Designing a minibinder against a clostridial phosphatase domain

The target is a phosphotyrosine protein phosphatase I domain-containing protein from Clostridia. The site is made of several loops and parts of the neighbouring helices, and the binder is a 65-residue miniprotein that meets it with two helices. Every structure and binding effect described here is a computational prediction, and none comes from the laboratory.

Target sequence: MKRILFVCTGNTCRSSMAEALLRHLLDKEGLAGKFAISSAGTSAYPGMPASHNAVQALCDAGIDLSRHYSSCVDNASIDSADLILTMTASHKLHLLQLRPDAAFKTYTLTEYCEAAGKADIYDPFGGDLDIYINCRDEISKYIELLVKKLKEEGED

Starting binder: NSLSSEERKEYLEDRLKDLMDYIGGTEREIEAEKRRGNDDVEKYKKYLKHLKKKYAEVEAELKRQ

A model of the two together, with the target as the first chain:
């Protein structure tokens, strides 16, 4: 069981969508039993629902995000993760300020999925539905690459 | 892994900008929920209070740099 943690600021938009999109694709690929997917926020307030537009954007893709509740990044979540994927370079820096010893397992999503990919995932927070849909589609692109990479790593 | 004094100052300033953006975003989410007729905005108000508290803590740390 490989544990993957997605990280953004509030855990109500980007990282919650990434968690749901990855879990959905892993289930479709028959890989759900090999991975535990979670998400958290660097400045989250625990127990917040996913934002309305994030729920709607994933609903349009056939994925139910309405049961998501936010969590804070903490020592336990960092320790339990085998791989930490942040939405931005600033999130990565924040995490490494908390836990420098996690550097070996902490990457931005785009960095991990592509050798030249260093772009941040744009923050849709406070925007309209179209911005959330564009963010969903960008995350989905990297989730597809991530699943391909995870399949190539294999397990004993 | 320790940041220099200047790098730590830049890090804290970046944290403040992110927190201020989320304060403004949470205020917009509250207004949007009210427009949809959703009375249950108490979680958002608690989040706003949390963000403002974090902002003050980071701001105080920055002033000590």
């Amino acid at each position: 069981m490989k544990r993957i943690l997605f990280v953004c600021t509030g855990n109500t938009c980007r990282s919650s969508m990434a968690e749901a999109l990855l879990r959905h694709l892993l289930d479709k690929e028959g890989l759900a039993g090999k991975f535990a997917i979670s998400s958290a926020g660097t400045s989250a307030y625990p127990g917040m629902p996913a934002s309305h537009n994030a729920v709607q954007a994933l609903c349009d893709a056939g994925i139910d995000l309405s049961r998501h509740y936010s969590s804070c990044v903490d020592n336990a979540s960092i320790d339990s993760a085998d791989l930490i994927l942040t939405m931005t370079a600033s999130h990565k820096l924040h995490l490494l300020q908390l836990r420098p010893d996690a550097a070996f397992k902490t990457y931005t999503l785009t960095e991990y999925c592509e050798a030249a990919g260093k772009a941040d995932i744009y923050d849709p927070f406070g925007g309209d539905l179209d911005i959330y849909i564009n963010c969903r589609d960008e995350i989905s692109k990297y989730i597809e690459l991530l699943v391909k990479k995870l399949k190539e790593e294999g397990e004993d | 892994n320790s940041l220099s004094s200047e790098e730590r100052k830049e890090y804290l300033e970046d944290r403040l900008k992110d927190l201020m953006d989320y304060i403004g975003g949470t205020e917009r989410e509250i207004e949007a929920e009210k427009r949809r007729g959703n009375d249950d905005v108490e979680k958002y108000k608690k989040y706003l209070k949390h963000l403002k508290k974090k902002y003050a803590e980071v701001e105080a740390e920055l002033k000590r740099q």

Each candidate makes one change to the reference, the best design so far, which at first is the starting binder.

1. I'm curious: does p.Leu51Ser, in the binder's second helix, leave the target bound more firmly than the reference does? No, far less firmly, by prediction. Leu51 only grazes the target's Ser43, yet with serine there the complex cannot be placed with confidence. So faint a contact does not explain the loss; leucine may instead support the binder's own fold.

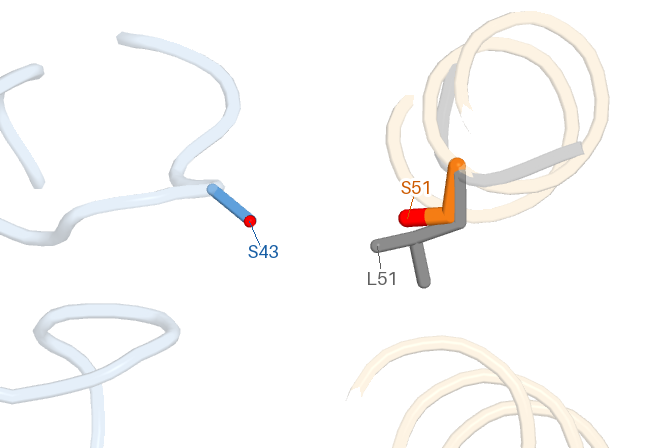
The p.Leu51Ser variant is laid onto the earlier design's pose near target Ser43, with the old side chain gray, the new one orange and target residues blue. In every panel, a dashed line is a polar contact in that particular model; a bond that most other predictions lack is treated as absent in the text.

2. Assuming p.Asp18Glu were built, would this first-helix change beat the reference at binding? Most likely, yes, according to the prediction. Asp18 rests against the target's Thr9 and hydrogen-bonds to it. Glutamate, one carbon longer, keeps this and also bonds to the target's His91, though that bond need not be the cause of the gain. The candidate becomes the reference.

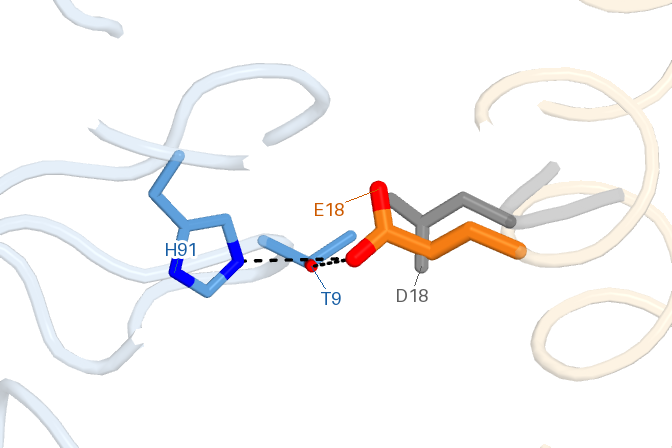
The p.Asp18Glu change is shown with target Thr9 and His91.

3. Would p.Arg15Thr, in the first helix, be considered affinity-maturing? No, it erodes predicted affinity. Arg15 lies against the target's His94 and hydrogen-bonds to it and to Ser43. Threonine, probably too short to reach, makes no lasting contact. The binder's Arg28 also loses its bond to the backbone of target Gly126. Arginine stays.

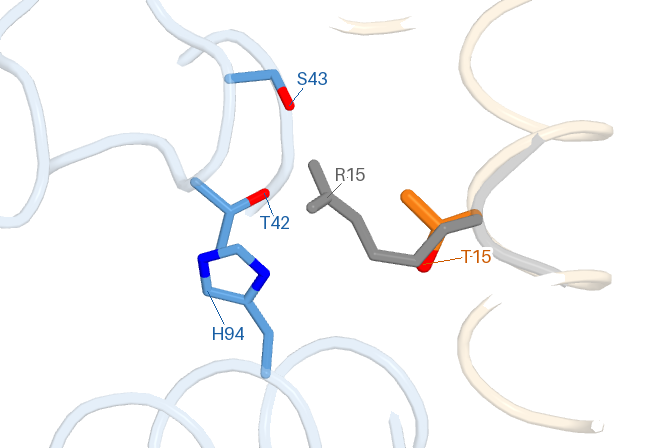
The p.Arg15Thr change is shown with target Thr42, Ser43 and His94.

4. I only have budget for changes that improve binding, so does p.Tyr22Glu, in the first helix, qualify? It qualifies; predicted binding goes up. Tyr22 touches the target's Thr9, Asp123 and Phe125 and hydrogen-bonds to its Arg14 and Asp123. Glutamate keeps the Thr9 and Phe125 packing but gives up those bonds and puts a negative charge near Asp123, which looks unfavourable.

The benefit may lie elsewhere: the binder's Thr26 now meets Phe125, while its Arg28 bonds to the Phe125 backbone and settles against target Gly126. This candidate is the new reference.

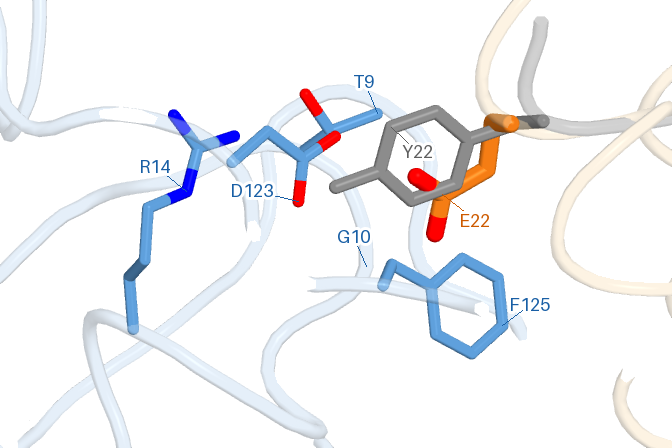
The p.Tyr22Glu change is shown with target Thr9, Arg14, Asp123 and Phe125.

5. Does p.Glu22Leu, at the same position, hold the target more firmly than the reference does? No, the modelled hold is much weaker. Leucine still touches the target's Thr9 and Phe125 and removes the like-charge pairing with Asp123. However, hydrogen bonds vanish from binder Arg8 to target Gln97, binder Arg28 to the Phe125 backbone, and binder His50 to the target's Ala44 backbone. Glutamate, which stays, seems to help seat the whole binder.

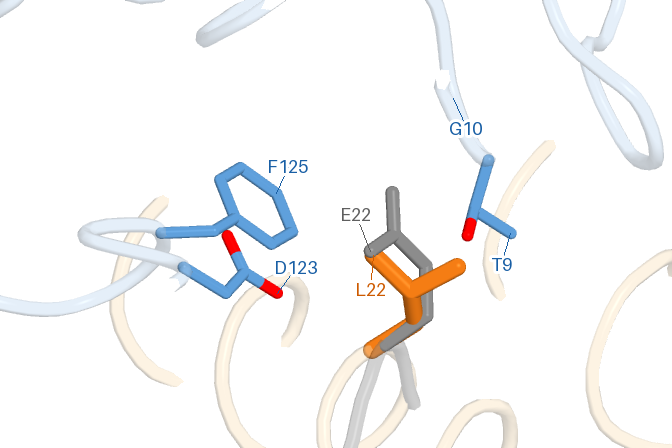
The p.Glu22Leu change is shown with target Thr9, Asp123 and Phe125.

6. If p.Tyr47His were made in the second helix, would it outdo the reference? Probably not; it is predicted to fall far short. Tyr47 nestles against the target's Ala44, Tyr45 and Met48. Histidine keeps these contacts and adds a hydrogen bond to the Tyr45 backbone, so the contacts do not account for the drop. A smaller, more polar ring may suit this largely nonpolar patch poorly.

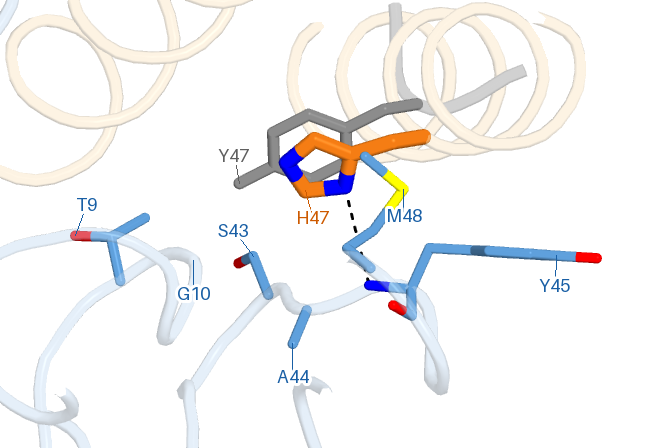
The p.Tyr47His change is shown with target Ala44, Tyr45 and Met48.

7. Does p.Arg15Leu, back in the first helix, count as affinity-maturing? No, predicted affinity stays about flat. Leucine gives up arginine's hydrogen bonds to the target's Ser43 and His94 but still leans on His94. The binder's Tyr11 loses its bond to His94, while its Lys54 gains one to the target's Thr42 backbone. Set beside threonine, this suggests that covering His94 matters more than charge. The reference keeps arginine.

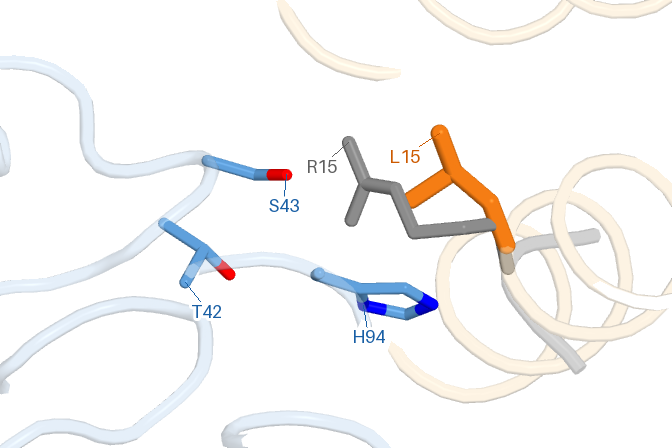
The p.Arg15Leu change is shown with target Thr42, Ser43 and His94.

8. With funds only for better binders, does p.Tyr47Ser, in the second helix, make the cut? It doesn't; computed binding goes down. Serine still touches the target's Tyr45 and Met48 but leaves Ala44, and the binder's His50 loses its bonds to the backbone of target Ser43 and Ala44. Tyrosine's bulk probably helps fill this spot, although size alone cannot explain why histidine fares worse than serine.

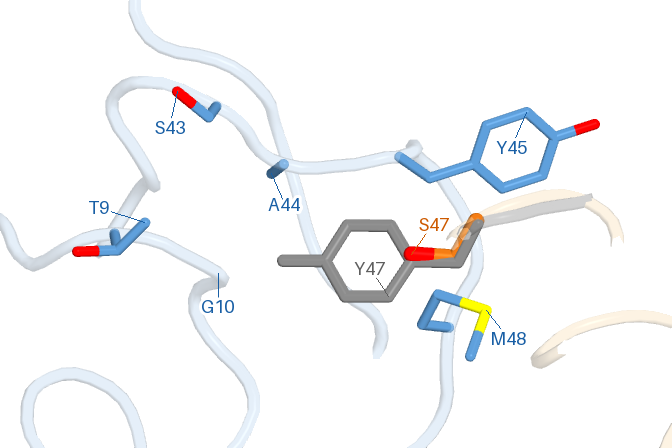
The p.Tyr47Ser change is shown with target Ser43, Ala44, Tyr45 and Met48.

9. I wonder, does p.Glu18Ser, in the first helix, leave the target more firmly bound? No, about as firmly, by prediction. Glu18 hydrogen-bonds to the target's Thr9 and His91, whereas serine has no persistent contact. Those bonds therefore seem dispensable, and glutamate's earlier advantage may owe something to simply removing aspartate, which is less at home in a helix. Glutamate stays.

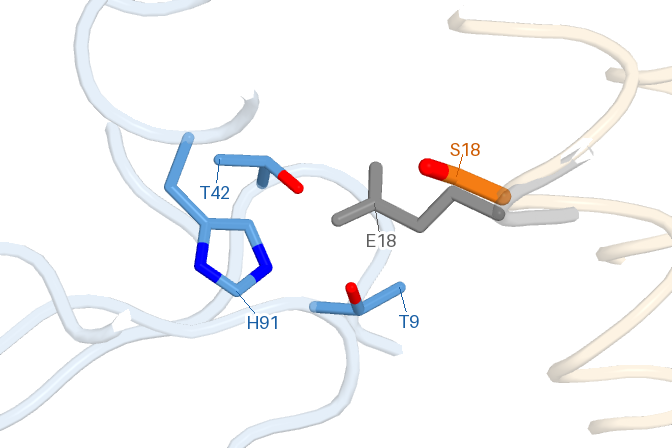
The p.Glu18Ser change is shown with target Thr9, Thr42 and His91.

10. Supposing p.Glu29Lys were built, would this first-helix change beat the reference? Probably not; the prediction puts it far behind. Glu29 rests against the target's Phe125, and with lysine no reliable binding arrangement emerges. The charge reversal may be responsible, but there are no trustworthy new contacts to show how.

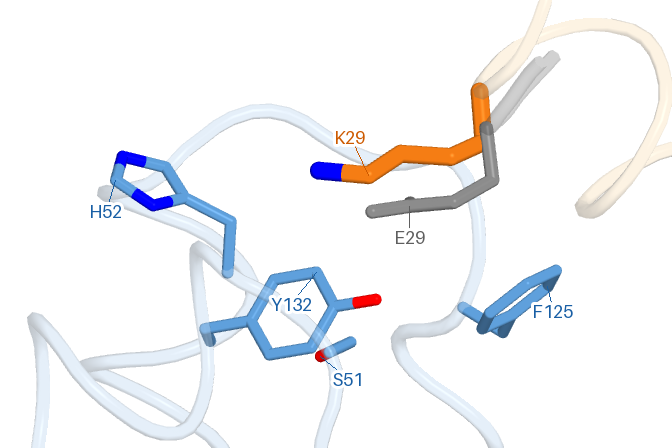
The p.Glu29Lys change is shown with target Ser51, His52, Phe125 and Tyr132.

11. Would p.Glu29Asn, at the same position, mature affinity? No, it sharply erodes predicted affinity. Where glutamate presses on the target's Phe125, the shorter, neutral asparagine only brushes Ser51, Phe125 and Gly126. The binder's Thr26 also comes away from Phe125. Avoiding a positive charge is apparently not enough; glutamate's reach, its negative charge or both seem to matter.

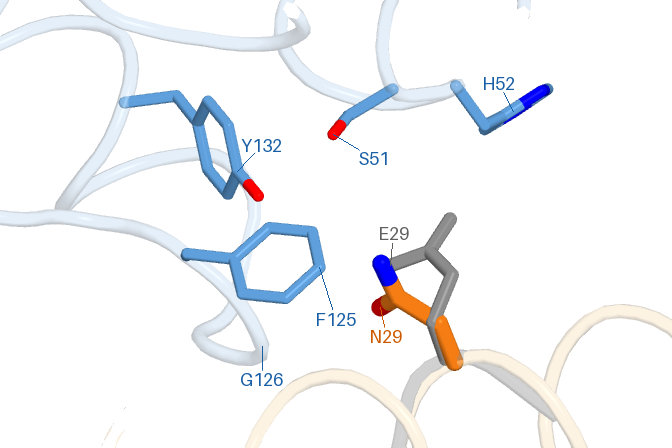
The p.Glu29Asn change is shown with target Ser51, Phe125 and Gly126.

12. On a budget reserved for improved binding, does p.Glu29Arg qualify? It doesn't; predicted binding drops steeply. Glutamate's contact with the target's Phe125 gives way, as with lysine, to a complex too uncertain to interpret. Arginine has ample length, so the three replacements together point to a preference for the acidic group. The reference keeps Glu29.

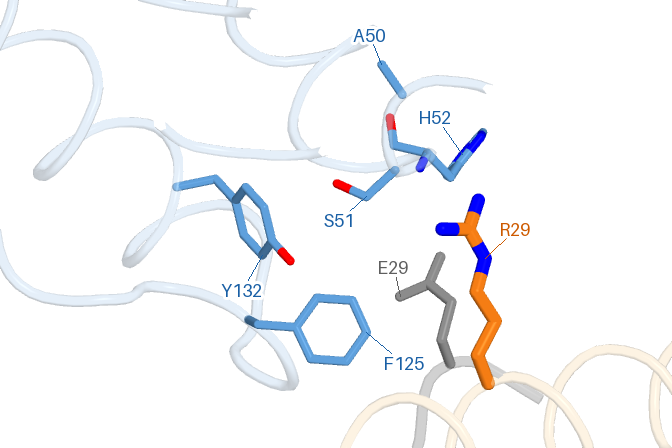
The p.Glu29Arg change is shown with target Ser51, His52, Phe125 and Tyr132.

13. I'd welcome your view: does p.Glu22Asn, in the first helix, tighten the hold on the target? No, the modelled hold loosens. Asparagine removes the like charge beside the target's Asp123 and still touches Thr9, but loses Phe125. The binder's Arg28 also loses its bond to the Phe125 backbone. Of the residues tried here, only glutamate comes with that bond, which may be part of its advantage.

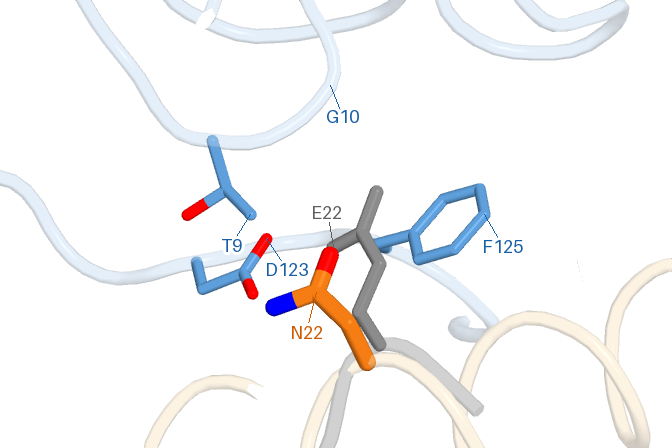
The p.Glu22Asn change is shown with target Thr9, Asp123 and Phe125.

14. Were p.Thr26Glu made in the first helix, would it bind better than the reference? Probably not; it is expected to fall short. Threonine and glutamate each lie against the target's Phe125, so the contacts leave the difference unexplained. Another negative charge, a helical turn from the binder's Glu22 and Glu29, may be unwelcome beside this ring.

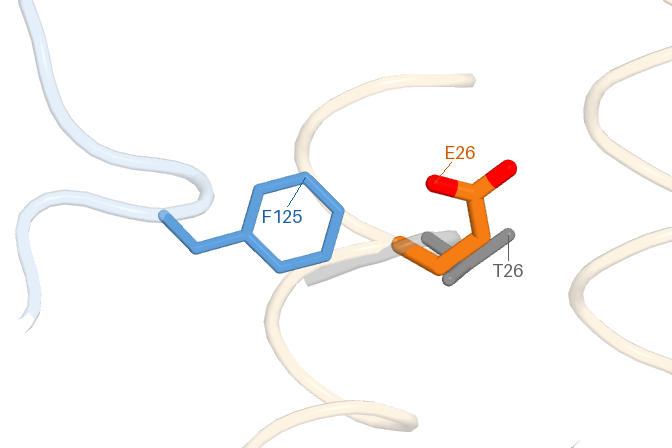
The p.Thr26Glu change is shown with target Phe125.

15. Is p.Gly25Thr, in the first helix, an affinity-maturing change? No, predicted affinity falls heavily. Gly25 just skims the target's Phe125 and Gly126. Threonine makes fuller contact with Phe125, but the binder's Thr26 loses that ring and its Arg28 loses the bond to the Gly126 backbone. A side chain here probably keeps the helix from approaching the loop closely.

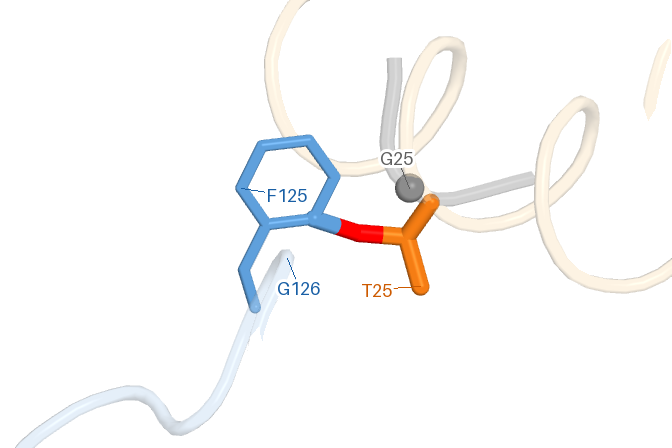
The p.Gly25Thr change is shown with target Phe125 and Gly126.

16. If I can pay only for gains in binding, does p.Tyr44Phe, in the second helix, qualify? It doesn't; computed binding is essentially flat. Either ring sits against the target's Met48, whose side chain suits aromatic partners, so the hydroxyl appears to add little. Tyrosine stays.

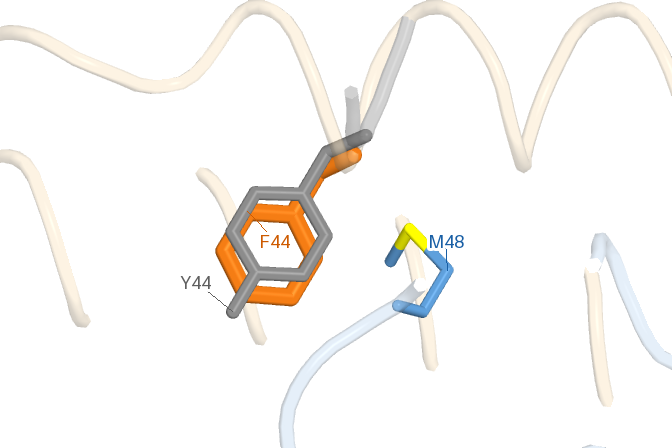
The p.Tyr44Phe change is shown with target Met48.

17. I'm curious whether p.Ala32Gln, in the first helix, grips the target more firmly: does it? Yes, more firmly, by prediction. Ala32 has no lasting contact, whereas glutamine hydrogen-bonds to the backbone of the target's Gly126 and Gly127. Glycines leave their backbone accessible, which plausibly suits a long side chain tipped with an amide. The candidate becomes the reference.

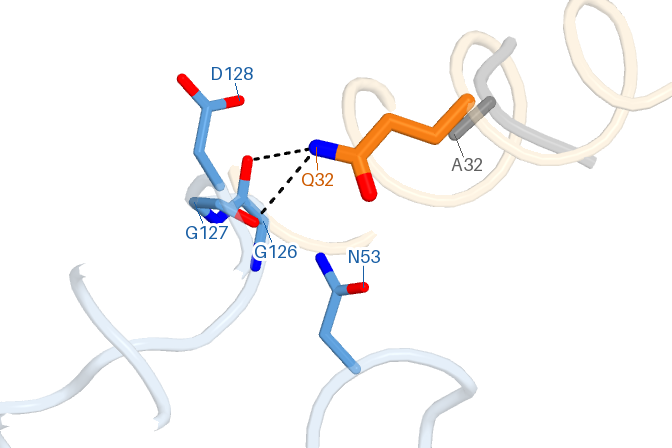
The p.Ala32Gln change is shown with target Gly126 and Gly127.

18. Assuming p.Gly25Leu were built, would this first-helix change beat the reference? Probably not; it is predicted to fall well short. Glycine's light touch on the target's Phe125 and Gly126 gives way to leucine packing against Asp123 and Pro124. The binder's Glu29 gains contacts with target Ser51 and the His52 backbone, and its Lys43 bonds to the target's Gly47 backbone.

Meanwhile, binder Asp14 loses its bond to target Ser90, and binder Glu18 loses its Thr9 packing and His91 bond. As with threonine, the added bulk seems to displace the helix. Glycine stays.

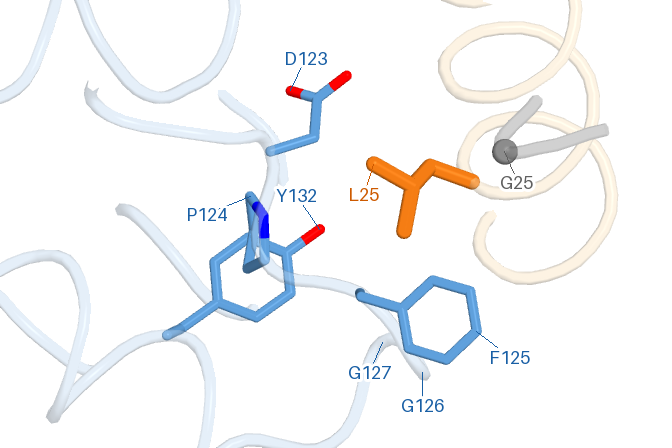
The p.Gly25Leu change is shown with target Asp123, Pro124, Phe125 and Gly126.

The best design overall is candidate 17, carrying p.Asp18Glu, p.Tyr22Glu and p.Ala32Gln. It is predicted to bind far better than the starting binder, with a confidently modelled interface.

Final binder: NSLSSEERKEYLEDRLKELMDEIGGTEREIEQEKRRGNDDVEKYKKYLKHLKKKYAEVEAELKRQ

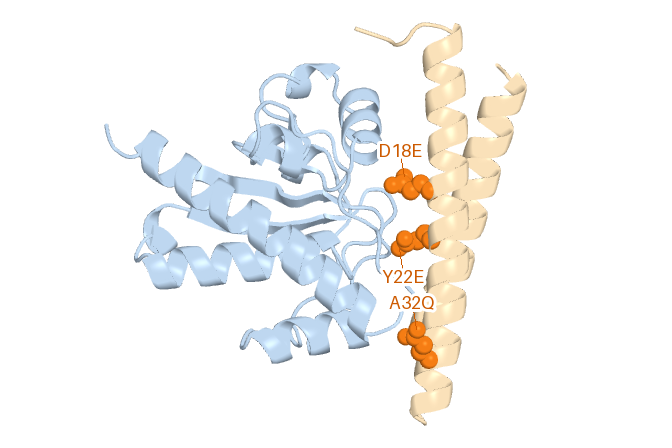
The whole final complex is shown with the target pale blue, the binder pale orange and the side chains that differ from the start as orange spheres.

What does this target want from a binder? The predictions favor a first helix lying close along the target's loop from Phe125 to Gly127. That means glycine at binder position 25, glutamate at 22 and 29, threonine rather than glutamate at 26, and glutamine at 32 to reach the loop's backbone. In the final model the binder's Arg28 also bonds to that backbone, and its Glu29 bonds to target Gly126 and Tyr132.

Elsewhere, the predictions favor arginine or leucine at binder position 15 to cover target His94, and glutamate or serine over aspartate at 18. On the second helix they favor tyrosine at 47 against target Ala44, Tyr45 and Met48, accept tyrosine or phenylalanine at 44, and prefer leucine to serine at 51. They argue against added bulk at 25, a basic residue or asparagine at 29, leucine or asparagine at 22, threonine at 15, and smaller polar residues at 47.